# Nanobody designs against D,D-heptose 1,7-bisphosphate phosphatase

The target, D,D-heptose 1,7-bisphosphate phosphatase from Gammaproteobacteria: MAMETPPVILLDRDGVLNEDRTDYVKSLAEWVWLPGVREALARLHGAGVRVGVLTNQSCVNKGILAPETLEAIHGRMREEAAAAGGRIDAVFHCPHVDANRCDCRKPLPGLIRQAAVHFGRDPGEMPFVGDAARDLEAAAAAGAPPVLVRTGKGGATEAGALPAGTVVHDDLAAFVAALLGPAREEAAC

The starting nanobody, numbered sequentially along its chain: DVQLVESGGGLVQAGGSLRVSCAASGRPLWNFIAGWFRQAPGKEREFVAAIIWSVGETYYADSVKGRFTISRDSAKNTVYLQMNSLKPEDTAVYYCAAIKWGQLREGLTEDEFDYWGQGTQVTVSS

Co-folded model of the target and the binder:
Amino acid sequence: MAMETPPVILLDRDGVLNEDRTDYVKSLAEWVWLPGVREALARLHGAGVRVGVLTNQSCVNKGILAPETLEAIHGRMREEAAAAGGRIDAVFHCPHVDANRCDCRKPLPGLIRQAAVHFGRDPGEMPFVGDAARDLEAAAAAGAPPVLVRTGKGGATEAGALPAGTVVHDDLAAFVAALLGPAREEAAC
Amino acid sequence: DVQLVESGGGLVQAGGSLRVSCAASGRPLWNFIAGWFRQAPGKEREFVAAIIWSVGETYYADSVKGRFTISRDSAKNTVYLQMNSLKPEDTAVYYCAAIKWGQLREGLTEDEFDYWGQGTQVTVSS
Repeated sequence: MAMETPPVILLDRDGVLNEDRTDYVKSLAEWVWLPGVREALARLHGAGVRVGVLTNQSCVNKGILAPETLEAIHGRMREEAAAAGGRIDAVFHCPHVDANRCDCRKPLPGLIRQAAVHFGRDPGEMPFVGDAARDLEAAAAAGAPPVLVRTGKGGATEAGALPAGTVVHDDLAAFVAALLGPAREEAAC
Repeated sequence: DVQLVESGGGLVQAGGSLRVSCAASGRPLWNFIAGWFRQAPGKEREFVAAIIWSVGETYYADSVKGRFTISRDSAKNTVYLQMNSLKPEDTAVYYCAAIKWGQLREGLTEDEFDYWGQGTQVTVSS
């Protein structure tokens, strides 16, 4: 049977899953899910779509956030997605600042390439959903389909130049509706 | 390794309608942009319409907006172009084309598309 949906969706964290913070998410208490995101993750899981999260977290190498605290935040994120009926299958982060000259800090494509190895998929099979120009540039560099959401920095990003083939949606839930069809209408009880 | 075969071309009077089809084989098009280009005699091949398969986002050349509709049927692995209100200047060979969604660089131009059908002739008489 022909596959109707991507087998893997890659997601930026801040501004896509949770409220973006200029001072970083530094604790469990600072994590705030964006509306509709957990329901969207549940829909992806129910459709058999695997999910990878790709995030720049330079606060780690800046010494603002301990690596074990980042792991705890991501553990809670995955638990709360699961409690809502979703699943986050893998999380990839870049702890680096620009001066580290790594290959994984977006807009470089290294996180997408790590996800490709992990999932055993070509980047072209894994759309990357982000809110910032660096997300779209990383997708284009890796050959992953670029998707912009208007949450987080996405409104400002949409005002600039976008890579060819970028699709734009109001939020993750809208993108998932484009992939899977509209959410089932709730029946009046 | 995608193979594209167009069908449904023919002769139609101005103001009429015609639907051309493009059956894809070799692999499903779920991660592709599929589209239509056309070439009139003595002219360069020009973009007509495209659809991003997985999300259904569509694009049209200005000259066909409001008259042509692109669609796809995933069960048949087929893309369609419904052409209404046809004009003599729509006379051309219509080519089906495809590119992986993530490979698009500059825009919907003929030199970006990797897979091509053989074409189907559409002739619009006055």

All structures here are computed models, and the binding outcomes drawn from them are predictions, not measurements.

1. Q: What does G107I do to the starting nanobody? A: The modelled interface deteriorates sharply, so the starting design remains the current lead. G107, in CDR3, only brushes the target's A164, and isoleucine makes no lasting contact. So small a loss hardly explains the result. The loop may need glycine's flexibility, or lack room for a branched side chain.

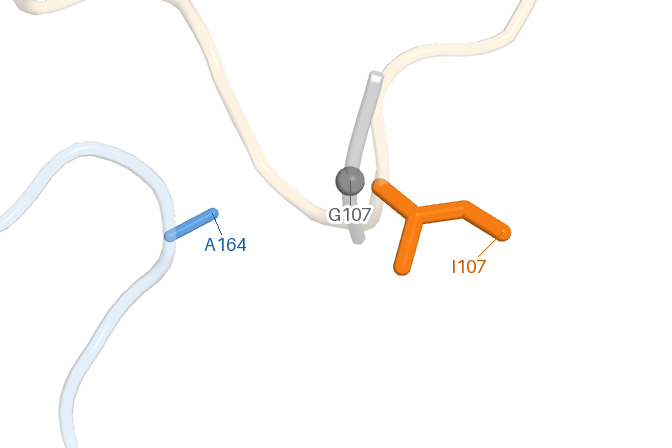
G107I near the target's A164, with the old side chain in gray, the new one in orange and the target in blue. These views use one predicted model apiece and draw its polar contacts as dashes; the description keeps to bonds found in a majority of the models.

2. Q: How does S54A/K100R fare? A: It is a better predicted binder and becomes the current lead. In CDR3, K100 has no stable partner, whereas R100 forms a salt bridge with the target's D122. In CDR2, alanine grazes the target's A178 and L179 just as serine does, while the neighboring V55 loses its packing against L179. Arginine's longer reach is a plausible source of the gain, although the two substitutions are not tested apart.

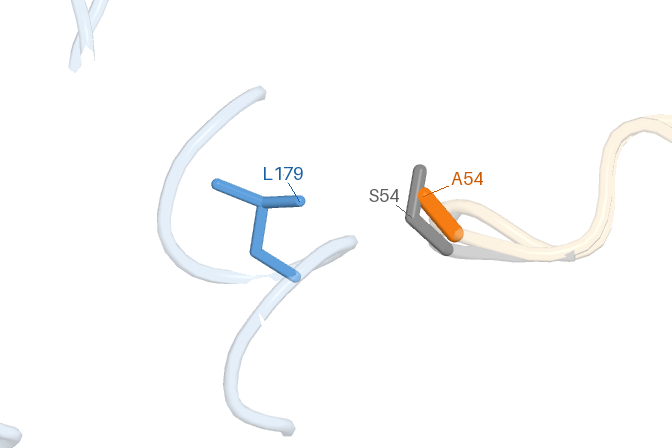
S54A beside the target's L179.

3. Q: What happens with I52L/G102K? A: The modelled interaction gets much weaker, and both substitutions are dropped. In the current lead, I52 of CDR2 lightly touches the target's G165 and V167, and G102 of CDR3 lies at the edge of its G143, A144 and P145. The variant cannot be placed reliably, so its contacts are unknown. A long, charged lysine may fit poorly where glycine sits, but leucine could also contribute.

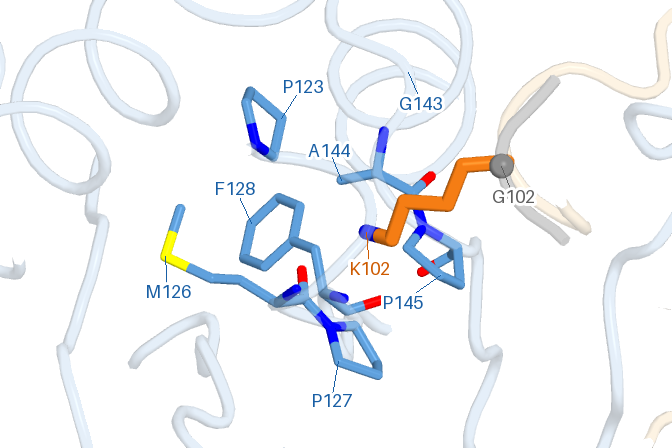
G102K, laid onto the earlier design's pose, with the target's P123, M126 to F128 and G143 to P145.

4. Q: And Y59F/G102R? A: This design is predicted to bind far more weakly, leaving the current lead in place. Y59, in CDR2, has only glancing contact with the target's T166 and V167, and the variant has no dependable binding position. This design and the previous one both put a long, positive side chain at binder position 102, which makes that the likelier problem.

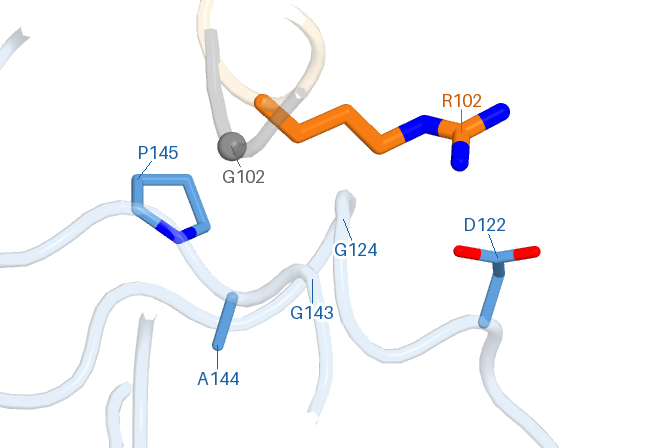
G102R with the target's D122, G124, G143, A144 and P145.

5. Q: What is the effect of E57T? A: The modelled interface improves, and T57 is carried into the current lead. In CDR2, glutamate only skims the target's V167, while threonine rests against it. The binder's V55 also regains the target's L179, though its P28 loses contact with the target's A2. A short, uncharged side chain bearing a methyl group probably suits this hydrophobic strand residue better than a carboxylate does.

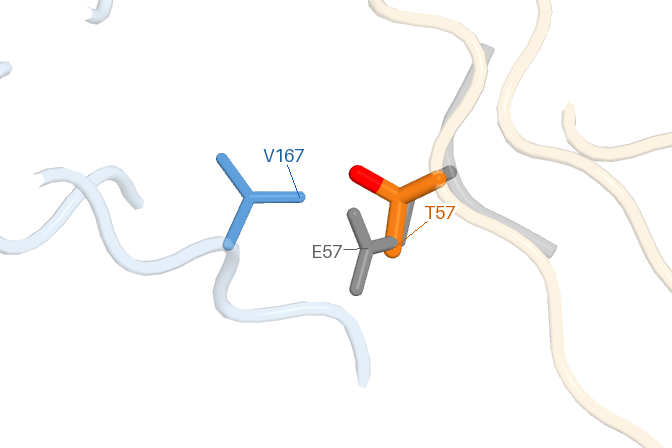
E57T next to the target's V167.

6. Q: How does Y59R/R105L compare with the current lead? A: It is a much poorer predicted binder and is set aside. Before the change, R105 of CDR3 hydrogen-bonds to the backbone of the target's A140, and Y59 just reaches its T166. Afterwards the model finds no convincing arrangement. Leucine's side chain cannot make that bond, and arginine brings new charge to position 59, but the cost cannot be assigned to either.

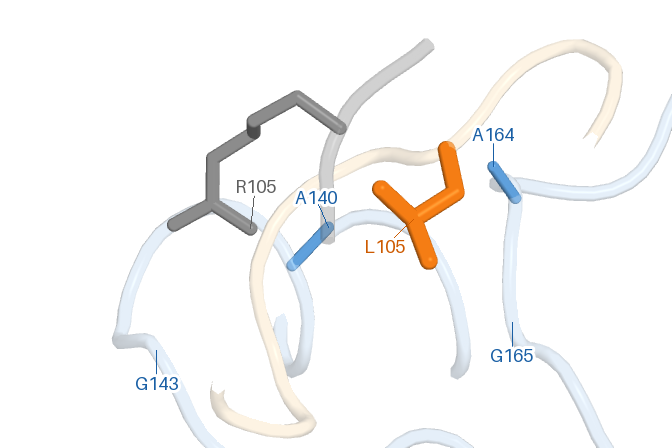
R105L with the target's A140, G143, A164 and G165.

7. Q: What comes of F32Y/A34I/G56A? A: The nanobody is predicted to bind more tightly, and all three substitutions enter the current lead. Positions 32 and 34 in CDR1 and 56 in CDR2 make no sustained contact with the target, before or after. Elsewhere, the binder's W53 gains a hydrogen bond to the target's E4. The effect seems indirect: the larger side chains may brace the loops, though no single one can be credited.

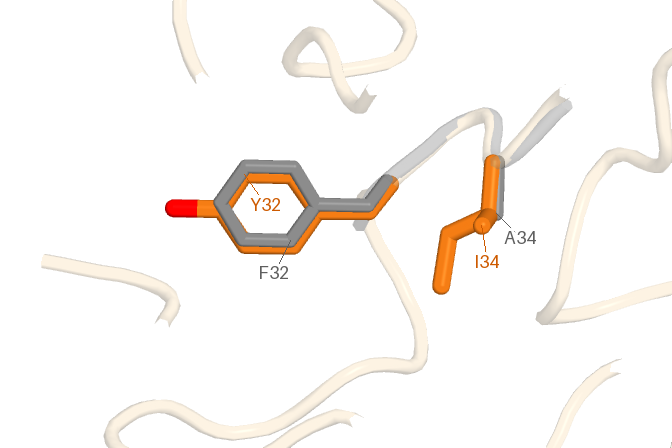
F32Y and A34I, with no target residue close enough to be drawn.

8. Q: Where does I52V/Y59F/G102N leave the design? A: The modelled interaction is essentially unchanged, and the current lead stays. V52 settles against the target's V167, and F59 still grazes its T166. N102 fits against the target's G124, G143 and P145 and hydrogen-bonds to the G143 backbone. However, the binder's W53 loses its bond to the target's E4, and R100 its salt bridge to D122, so gains and losses may cancel. Position 102 can evidently hold a modest, neutral side chain in this combination.

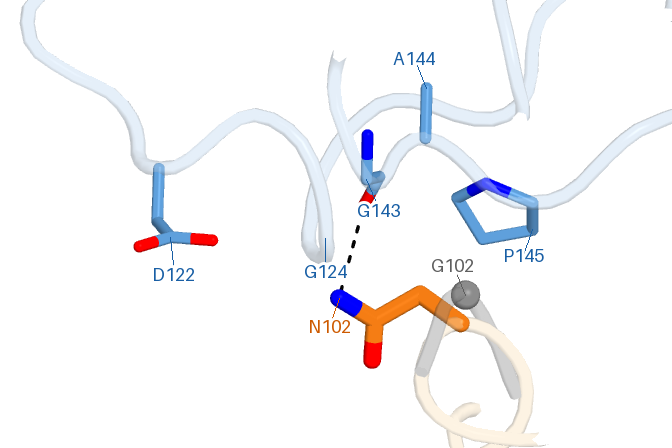
G102N with the target's D122, G124, G143, A144 and P145.

9. Q: What does A54E do on its own? A: The modelled interaction becomes far weaker, so alanine is kept. A54 sits at the fringe of the target's helical A178 and L179, and with glutamate the nanobody has no reliable placement. A larger, charged side chain is probably hard to accommodate beside these nonpolar residues, and the target's nearby E4 may repel it.

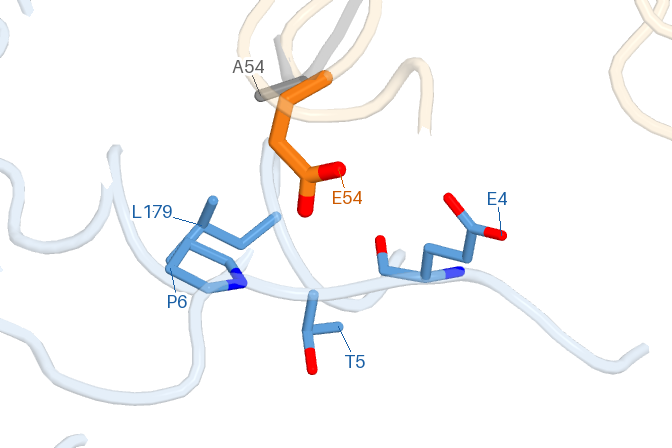
A54E with the target's E4, T5, P6 and L179.

10. Q: How does P28R/A54L/R105K perform? A: It is a poorer predicted binder and is not adopted. P28, in CDR1, lies against the target's A2 and M3. Arginine trades this for a salt bridge with the target's E125, but also approaches the like-charged R121. L54 meets the target's P6 and L179, while the binder's V55 loses L179 and its W53 loses the bond to E4. K105 keeps only the light touch that R105 has on the target's A164, without the one on A140. The new contacts apparently fail to repay those they displace.

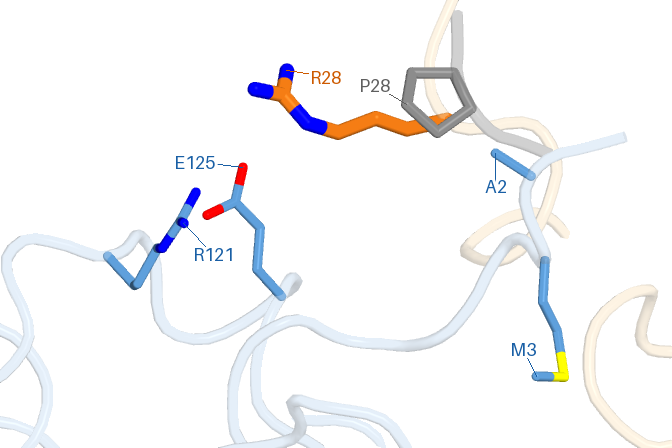
P28R with the target's A2, M3, R121 and E125.

11. Q: What follows from A54K/T57L/L104Y? A: The modelled interface deteriorates badly, and none of the three is retained. In the current lead, A54 borders the target's A178 and L179, T57 contacts its V167, and L104 of CDR3 leans on its A164. The variant yields no trustworthy complex. Every substitution adds bulk, so crowding is possible, and position 54 again receives a charge, but the cause is not isolated.

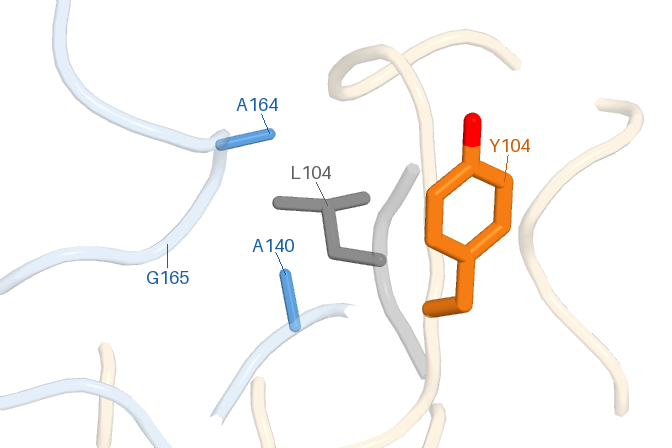
L104Y, laid onto the earlier design's pose, with the target's A140, A164 and G165.

12. Q: What about Y59H/R105M? A: Predicted binding holds about level, and the current lead is unchanged. Histidine gives up tyrosine's faint contact with the target's G165 and T166. R105 by now only skims the target's A140 and A164, and methionine still skims A164. Both positions appear peripheral in this lead, with neither the tyrosine nor the positive charge essential.

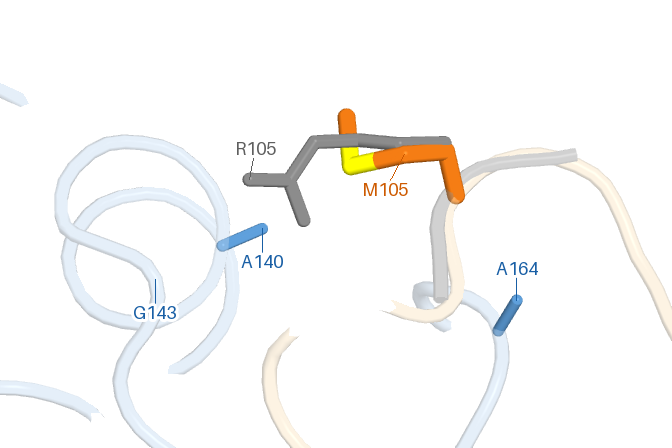
R105M with the target's A140, G143 and A164.

13. Q: What happens when I34A/A54S/A56G restores three starting residues? A: The design is predicted to bind much more weakly, so the current lead keeps I34, A54 and A56. The contacts do not explain it: positions 34 and 56 stay clear of the target, and serine brushes its A178 and L179 as alanine does. At least one of these residues seems to matter indirectly, perhaps by supporting loop shape.

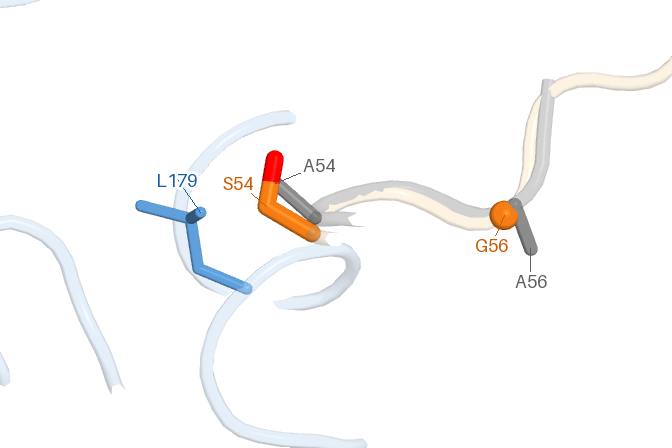
A54S and A56G near the target's L179.

14. Q: How does the nanobody respond to I52T/T57G? A: The modelled interaction weakens greatly, and the pair is discarded. T52 sits against the target's V167, but G57 keeps only a trace of threonine's contact there, and the binder's W53 loses its bond to the target's E4. The binder's W30 picks up the target's M3, and its Y59 gains packing and a backbone hydrogen bond at the target's G165. These additions do not compensate, possibly because glycine loosens CDR2 and the pair offers V167 less nonpolar surface.

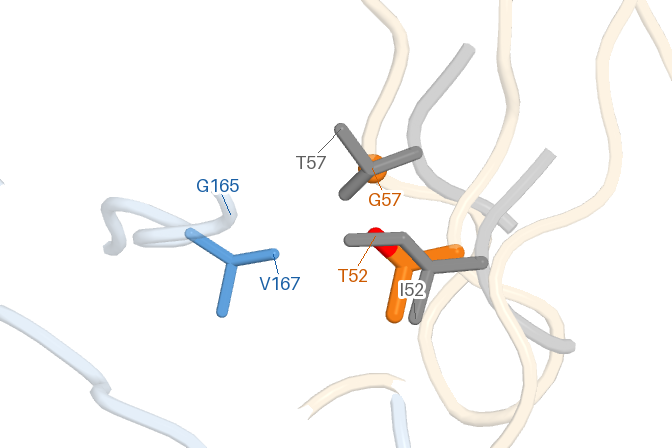
I52T and T57G with the target's G165 and V167.

15. Q: What is the result of W30L? A: It makes a poorer predicted binder, and tryptophan stays. W30, in CDR1, spreads across the target's E4, T5, P6 and P7 and reaches its E125 and P127. Leucine covers only E4 to P6. The broad ring probably helps by spanning both the target's N-terminal stretch and the region around E125.

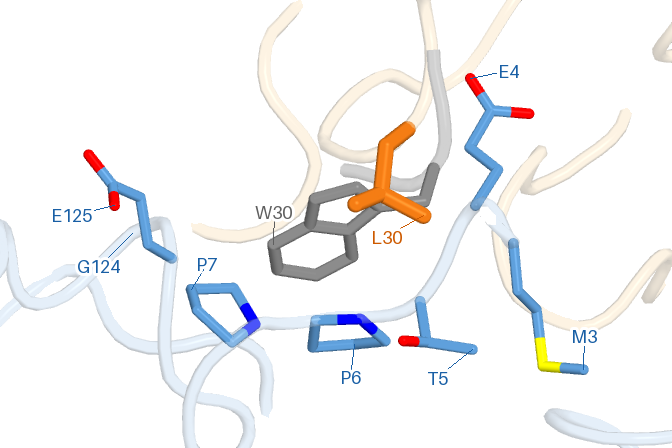
W30L with the target's M3 to P7, G124 and E125.

16. Q: How does P28S/A54F/L104F turn out? A: The modelled interface deteriorates severely, and the current lead stands. Serine loses proline's contact with the target's A2 and M3. F104 touches the target's G165 as well as A164. F54 presses against the target's P6 and L179, while the binder's V55 loses L179, as it does alongside L54. A bulky residue at 54 may displace its neighbor, although the other substitutions could share in the decline.

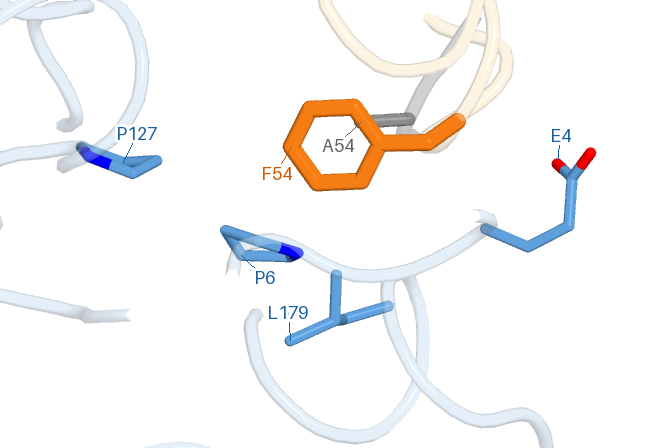
A54F with the target's E4, P6, P127 and L179.

17. Q: What does V55N/R105H do? A: The design is predicted to bind far more weakly and is not kept. V55 nestles against the target's F175, A178 and L179, and asparagine exchanges that hydrophobic contact for a hydrogen bond to its H169. H105 grazes the target's A140 and A164 much as arginine does. The lost valine packing is therefore the likelier cause, though it is not tested alone.

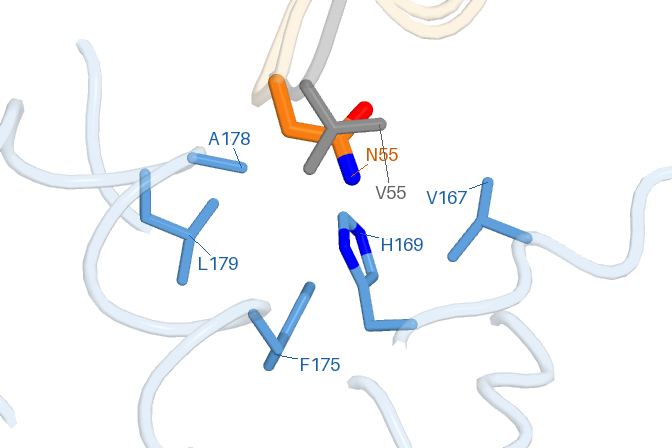
V55N with the target's V167, H169, F175, A178 and L179.

The best design overall is design 7, which carries F32Y/A34I/S54A/G56A/E57T/K100R. It is a far better predicted binder than the starting nanobody, and its interface is modelled with confidence.

Its sequence: DVQLVESGGGLVQAGGSLRVSCAASGRPLWNYIIGWFRQAPGKEREFVAAIIWAVATTYYADSVKGRFTISRDSAKNTVYLQMNSLKPEDTAVYYCAAIRWGQLREGLTEDEFDYWGQGTQVTVSS

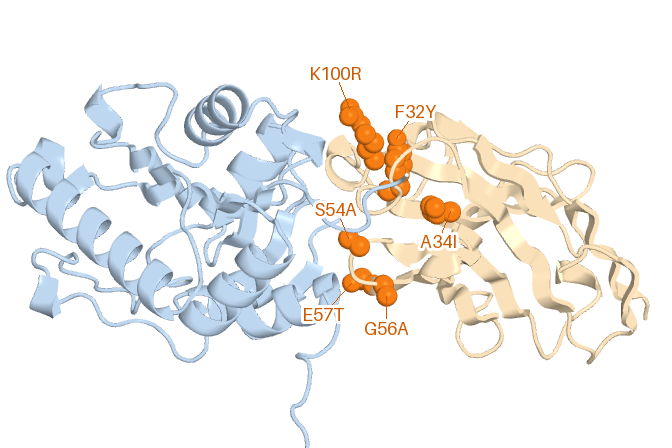
The final complex, with the target in pale blue, the binder in pale orange and the side chains that differ from the start as orange spheres.

For this target, the predictions favor a binder that covers its nonpolar patches with well-fitted side chains. In CDR1, a broad aromatic at 30 spans the target's E4 to P7, E125 and P127, and P28 meets its A2 and M3. In CDR2, hydrophobic V55 fits the target's helix at F175, A178 and L179, and short, uncharged T57 suits its V167. In CDR3, L104 contacts the target's A164, and W101, never substituted here, lies on its P145, V147, G165 and V167 while hydrogen-bonding to the G165 backbone.

Polar contacts complete the modelled interface: the binder's R100 pairs with the target's D122, its W53 bonds to E4, and its N31 bonds to the G124 backbone. The predictions also favor keeping Y32, I34 and A56 as a group, although none steadily touches the target. Binder positions 59 and 105 allow some variation.

The models argue against charge or bulk at binder position 54, where alanine is preferred, and against isoleucine in place of G107. On the less direct evidence of combined substitutions, they also disfavor long, positive side chains at 102, a polar residue at 55 and glycine at 57. New contacts bring no predicted gain in the designs where they come at the expense of these established ones.